# Mutating a nanobody against ribosomal protein uL10

The nanobody covers a surface of helices, loops and short stretches of strand on the large ribosomal subunit protein uL10 of Thermoanaerobacter sp., where charged side chains lie among leucines and tyrosines. Every structure and verdict on binding here comes from computation, not measurement.

Target sequence: MGTAKEKKQQIVAEFKDKLSRAQTVIFSNFSGLTVEDDTILRRKFREANSEYKVYKNTLMTIAAKELGYGDDLIKYFEGPTSVAFGYDDPVAPAKVLVEFMKDHKGIELKAGLVNGKLVTVEEIKALAELPSREELVAKALGSMKAPITNLVFVLSGTLRSLLYALNAVKEKKQAEA

Starting nanobody: AVQLQASGGGFVQPGGSLRLSCAASGFDLKYFDMGWFRQAPGKEREFVSAIDRRNGNTYYADSVKGRFTISRDNSKNTVYLQMNSLRAEDTATYYCARGKPYFYDEDDIISLYDVWGQGTQVTVSS

Folding the sequences together gives this model.
Amino acid sequence: MGTAKEKKQQIVAEFKDKLSRAQTVIFSNFSGLTVEDDTILRRKFREANSEYKVYKNTLMTIAAKELGYGDDLIKYFEGPTSVAFGYDDPVAPAKVLVEFMKDHKGIELKAGLVNGKLVTVEEIKALAELPSREELVAKALGSMKAPITNLVFVLSGTLRSLLYALNAVKEKKQAEA
Amino acid sequence: AVQLQASGGGFVQPGGSLRLSCAASGFDLKYFDMGWFRQAPGKEREFVSAIDRRNGNTYYADSVKGRFTISRDNSKNTVYLQMNSLRAEDTATYYCARGKPYFYDEDDIISLYDVWGQGTQVTVSS
Repeated sequence: MGTAKEKKQQIVAEFKDKLSRAQTVIFSNFSGLTVEDDTILRRKFREANSEYKVYKNTLMTIAAKELGYGDDLIKYFEGPTSVAFGYDDPVAPAKVLVEFMKDHKGIELKAGLVNGKLVTVEEIKALAELPSREELVAKALGSMKAPITNLVFVLSGTLRSLLYALNAVKEKKQAEA
Repeated sequence: AVQLQASGGGFVQPGGSLRLSCAASGFDLKYFDMGWFRQAPGKEREFVSAIDRRNGNTYYADSVKGRFTISRDNSKNTVYLQMNSLRAEDTATYYCARGKPYFYDEDDIISLYDVWGQGTQVTVSS
């Protein structure tokens, strides 16, 4: 039988693990959701292989501080807060939430993290408009003319790998000057 | 105190191998991206390799791809860099670094890291 302190420590550890493993994390205010709407939303997240959970703000704050997050993120841990996690598909959590918001009131986006980048509500909505990674590759091969570079930066850490390559080139140029 | 301690450097002949270790203290390695950088005398510090915390994906500078392998052992709180087929141009001080938990619009790979270890010297010479 665990103590209340041990249960809180487990929740903090769980949140730290999910926050550090997820490609996409979206924080929302869920204060107006009905039980029926909440059930629908949770099913949609399960169908998208994404997670959705409510955490106490104080426990999220403890976990985030332990991981070195600052007030830029922690300021959103006020009021009723729910968290969506995407592990494999960076756009799935955003698509589920934005599509759900079209037909249901009571949930509002606060902020998110995508492959380490802190993103605004506007950026989350833009992320929801993107095709899946598989669809993006198929469209590029199928003679789609849309610029691919920005879309690829969002998928699966591609932005980080490009930054690594570009910074190596920048460092060589600076050293030669 | 949050610290990184790189070790395993040394003198080696061209074509040889070395394995660097980076022991972390004061934090759990498993929650962070980790990277290796190097700096030759008179040169800027440059990216070598990184390992992503989320999925374990690895990244390599073109100059070391196929020769170097980054790995981590979370139970030992340690990151490794296996360096094979070493060349004279690999001579440098090697640093490990801990990735920031989040960033805004960074355009410099070094600014993605917030904790730096002391270096370990690798010298490749015949």

Numbering is sequential along each chain, not by an antibody scheme. All mutations are in the binder, and each variant is compared with the parent sequence, the best design so far.

## D33->Y + F103->Q

D33->Y + F103->Q on the binder sends predicted binding far down. In the parent sequence, CDR1 residue D33 forms a salt bridge with target R160, while F103 in CDR3 pairs its backbone with target G116 and L118. The variant cannot be placed reliably, and either mutation could be responsible.

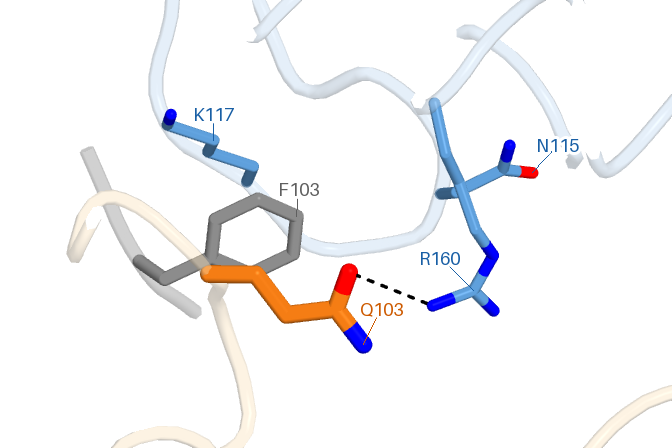
F103->Q near target N115, K117 and R160 (blue), with the old side chain gray, the new one orange and the old binder superposed on the new pose. Only one of the repeated predictions is pictured each time, with dashes for its possible hydrogen bonds; some don't hold up in repeat predictions, and the text doesn't count them.

## D28->E + Y102->E + F103->Y

With D28->E + Y102->E + F103->Y, the result is a much looser predicted binder with no dependable pose. D28 in CDR1 has no steady partner to lose, but Y102 in CDR3 lies against target Y69 and L118 and hydrogen-bonds to target D72. A glutamate there may repel D72, although its effect is not isolated.

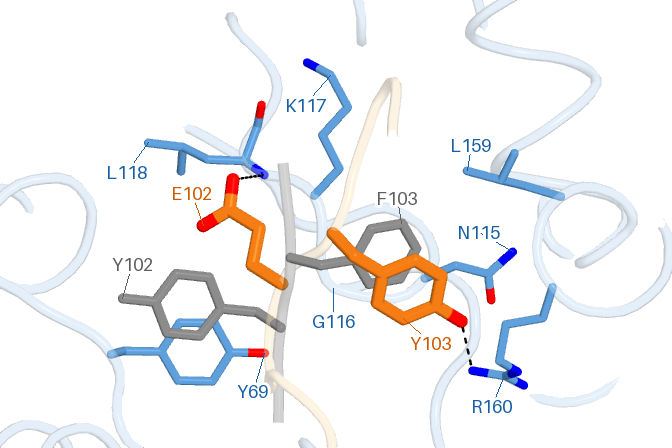
Y102->E + F103->Y near target Y69, G116 and L118.

## Y102->N + F103->S

According to the model, Y102->N + F103->S impairs recognition of the target. N102 retains only target Y69, S103 has no lasting contact, and the pose shifts. Small polar groups plausibly cover this partly nonpolar patch poorly.

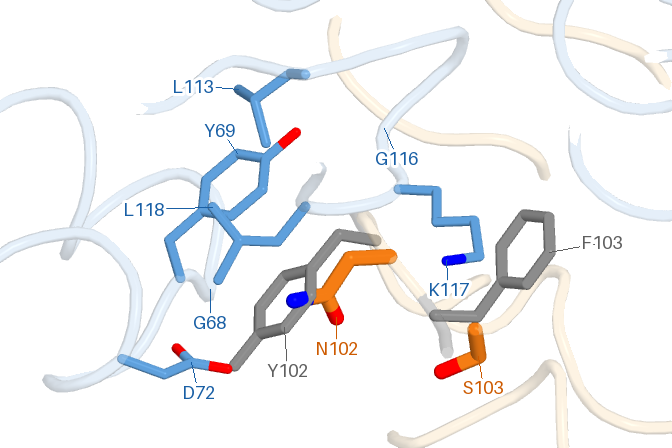
Y102->N + F103->S near target Y69, D72 and G116.

## P101->F + I109->F

P101->F + I109->F in CDR3 lowers predicted binding sharply. The original P101 nestles against target L67, G68 and Y69, whereas I109 has no steady contact. A bulky ring might not fit at 101, but the new pose is too uncertain to tell.

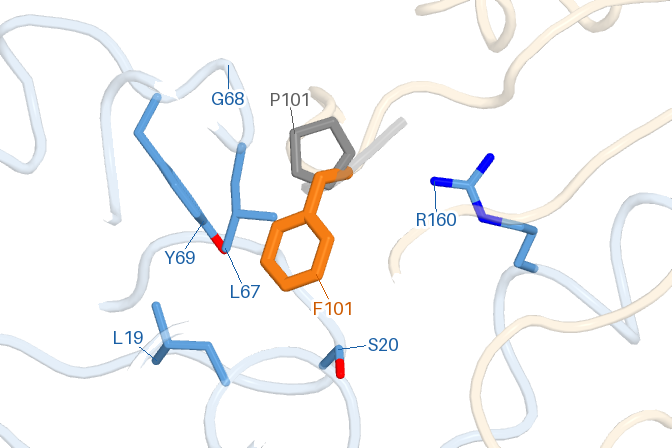
P101->F near target L67, G68 and Y69.

## R54->L + Y104->W + L112->W

The variant carrying R54->L + Y104->W + L112->W is probably a looser binder, by prediction. Two hydrogen bonds disappear, from CDR2 residue R54 to target N115 and from CDR3 residue Y104 to target D72. Both tryptophans reach target L163 in a shifted pose, but the added nonpolar contact apparently does not compensate.

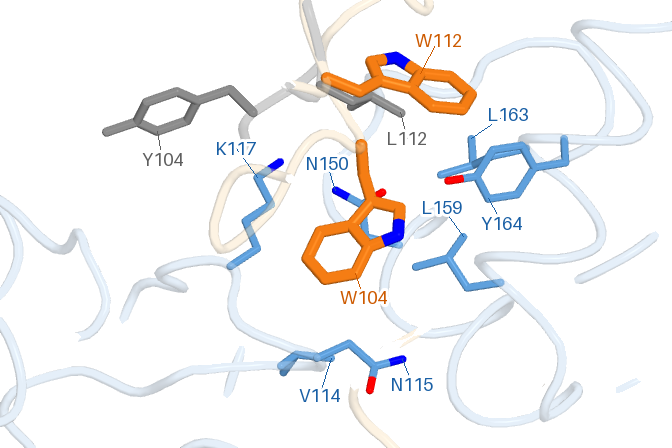
Y104->W + L112->W near target K117, L163 and Y164, with the old binder superposed on the new pose.

## Y102->I + D107->K

In the model, Y102->I + D107->K slightly enhances recognition. I102 gives up the tyrosine's hydrogen bonds and sits against target Y69 and L113, suitable neighbours for a branched hydrocarbon. Further along CDR3, D107 only grazes target L163, and K107 has no steady partner. Neither mutation can be credited alone, and both enter the parent sequence.

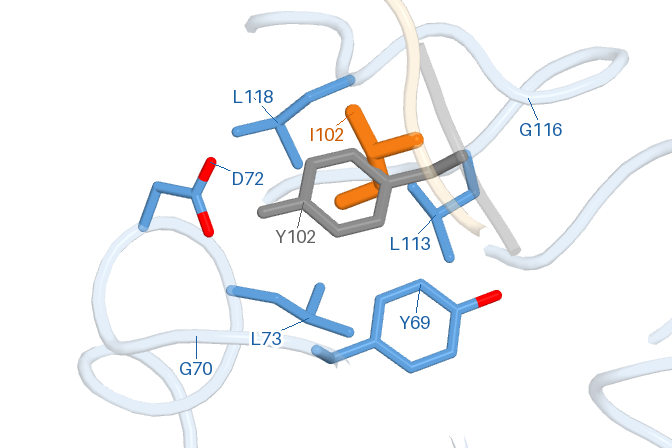
Y102->I near target Y69, D72 and L113.

## P101->N + Y104->N + I109->M

P101->N + Y104->N + I109->M leaves predicted binding about level. Position 104 loses its hydrogen bond to target D72, while N101 makes one to the backbone of target L67. Position 109, already touching target Y164, adds target L163 and N167. Gains and losses may cancel, and the parent sequence stands.

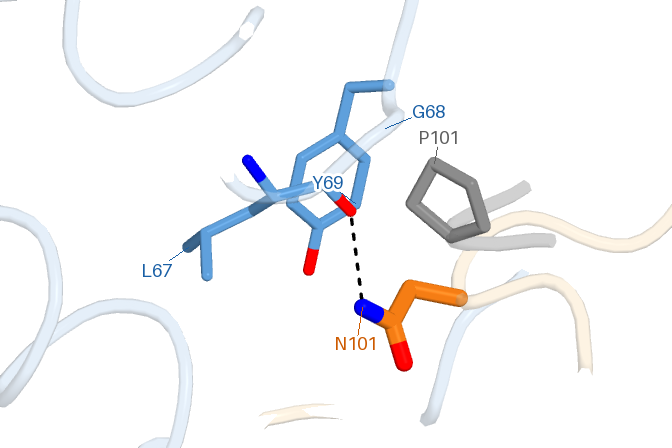
P101->N near target L67, G68 and Y69.

## R53->K + F103->L

R53->K + F103->L yields a binder predicted to be about as tight as the parent sequence. In CDR2, K53 loses a hydrogen bond to the backbone of target S20 but escapes the like charge of target R160. L103 preserves the backbone bond to target G116, which needs no aromatic ring. The variant is not adopted.

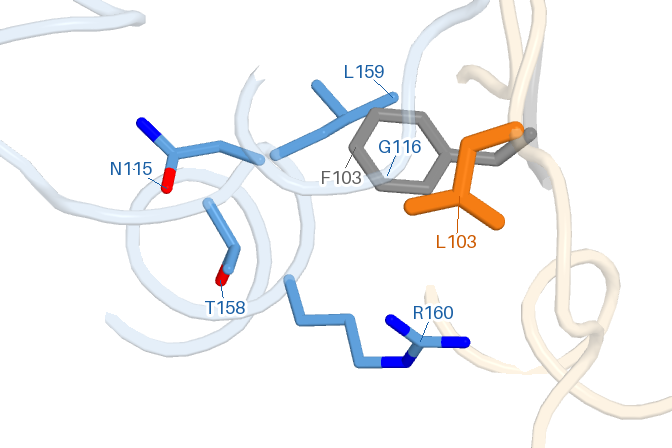
F103->L near target G116, L159 and R160.

## R54->N + F103->L

As modelled, R54->N + F103->L impairs recognition. The shorter N54 still touches target R21 but loses hydrogen bonds to target A22 and N115. L103 pairs its backbone with target G116 and L118, and the pose shifts. The cost may belong to this combination more than to either mutation.

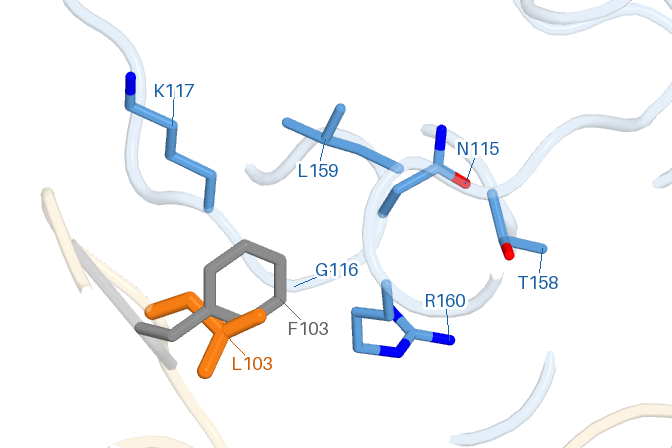
F103->L near target G116, K117 and R160.

## F103->L + S111->E

F103->L + S111->E in CDR3 keeps predicted binding roughly flat. L103 holds on to target G116 and L159, and neither residue at 111 engages the target steadily. Leucine again seems tolerated, but the parent sequence is unchanged.

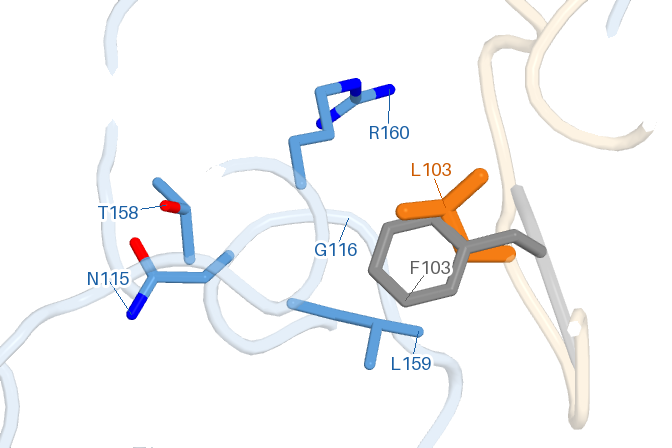
F103->L near target N115, G116 and L159.

## F103->Y + K107->D

With F103->Y + K107->D, the binder is predicted to be looser. Y103 adds hydrogen bonds to the backbone of target N115 and R160, and the restored D107 brushes target L163. These contacts do not explain the decline.

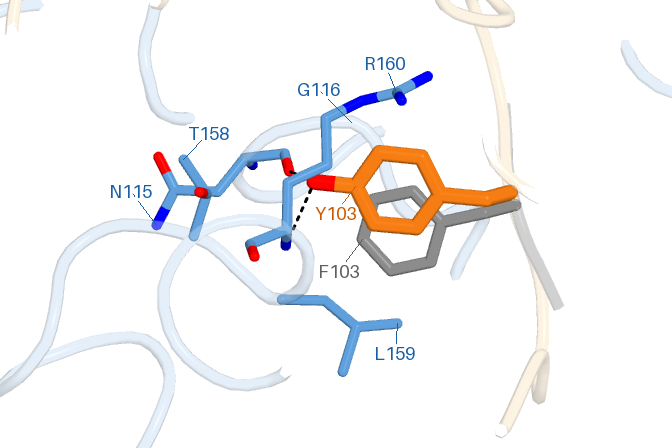
F103->Y near target N115, G116 and R160.

## R53->G + R54->G + L112->A

The model indicates that R53->G + R54->G + L112->A severely impairs recognition, leaving no trustworthy pose. The mutations remove side chains that hydrogen-bond to target S20, A22 and N115 and shorten the leucine touching target L163. Adjacent glycines may also make CDR2 too flexible.

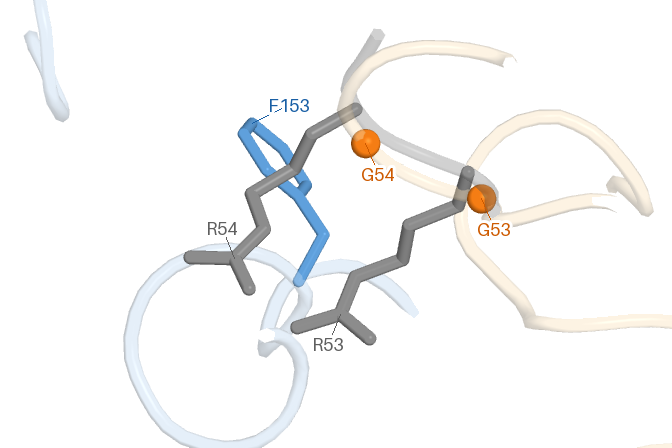
R53->G + R54->G with target F153, the old binder superposed on the new pose.

## R54->N + I109->P

R54->N + I109->P raises predicted binding. N54 again keeps only target R21, while P109 retains target Y164 and adds target N167. Binder L112 also reaches that tyrosine, and binder D105 gains a salt bridge with target K117. Proline may stiffen CDR3 favorably, although it is not tested alone. Both mutations are carried forward.

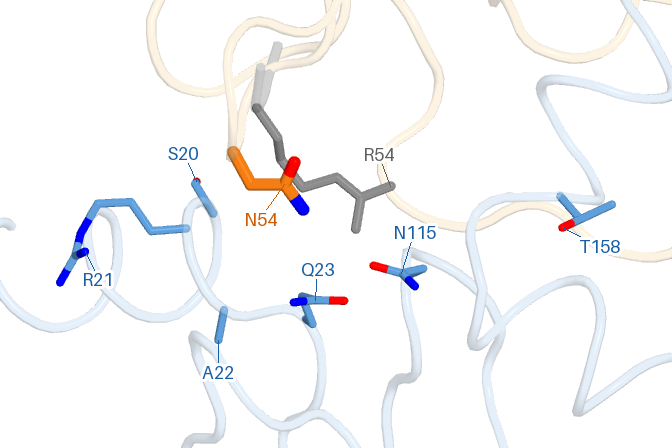
R54->N near target R21, A22 and N115.

## D28->E + R53->K + F103->L

D28->E + R53->K + F103->L produces a tighter predicted binder. The longer E28 reaches target K16 to form a salt bridge, despite the like charge of target E66 nearby. K53 loses the hydrogen bond to target S20, and L103 keeps its backbone bond to target G116. Those two mutations were neutral together in an earlier parent sequence, which points to E28 without proving its role. All three are kept.

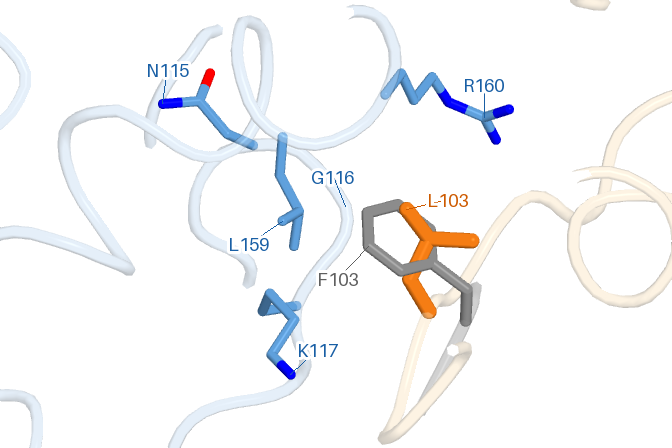
F103->L near target G116, L159 and R160.

## K107->I + Y113->W

K107->I + Y113->W in CDR3 drives predicted binding far down, and no reliable pose emerges. K107 only skims target L163, but binder Y113 hydrogen-bonds to target Y164. Tryptophan is larger and lacks the hydroxyl, so it may disrupt this pairing, though I107 could also contribute.

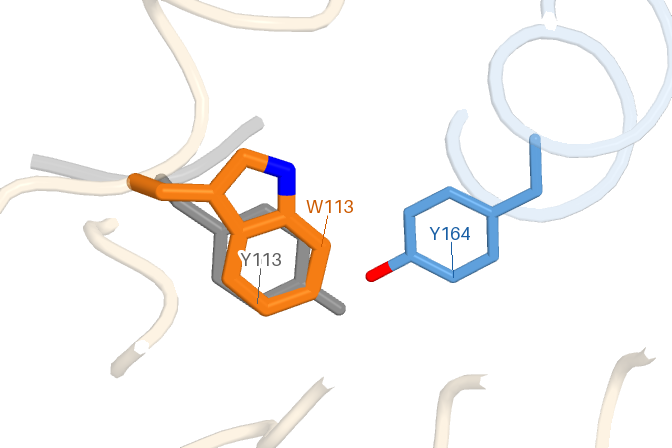
Y113->W near target Y164.

## The resulting design and what the target favors

The best design carries D28->E + R53->K + R54->N + Y102->I + F103->L + D107->K + I109->P. Its predicted binding is far better than that of the starting nanobody, and its interface is modelled with moderate confidence.

Final sequence: AVQLQASGGGFVQPGGSLRLSCAASGFELKYFDMGWFRQAPGKEREFVSAIDKNNGNTYYADSVKGRFTISRDNSKNTVYLQMNSLRAEDTATYYCARGKPILYDEKDPISLYDVWGQGTQVTVSS

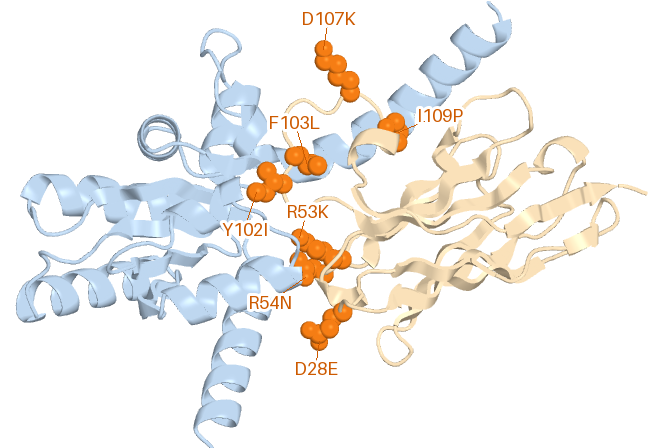
The final complex, with the target pale blue, the binder pale orange and side chains that differ from the start as orange spheres.

The predictions favor a CDR3 with moderately sized nonpolar side chains at 102 and 103: isoleucine against target Y69 and L113, then leucine or phenylalanine with its backbone bonded to target G116. Beside them, binder P101 meets target G68 and Y69, and binder Y104 hydrogen-bonds to target D72.

A second patch centres on target Y164, surrounded by binder F47, A50, Y59, P109 and L112 and hydrogen-bonded to binder Y113. Acidic residues at binder positions 28 and 33 complement target K16 and R160, respectively, while a polar residue at 54 serves target S20 and R21.

The predictions disfavor variants with acidic or small polar residues at 102, polar residues including tyrosine at 103, larger rings at 101 or 113, loss of the acid at 33, or glycines at 53 and 54. Each of these lessons rests on combined mutations, and context matters: R54->N appears in both a predicted loss and a predicted gain.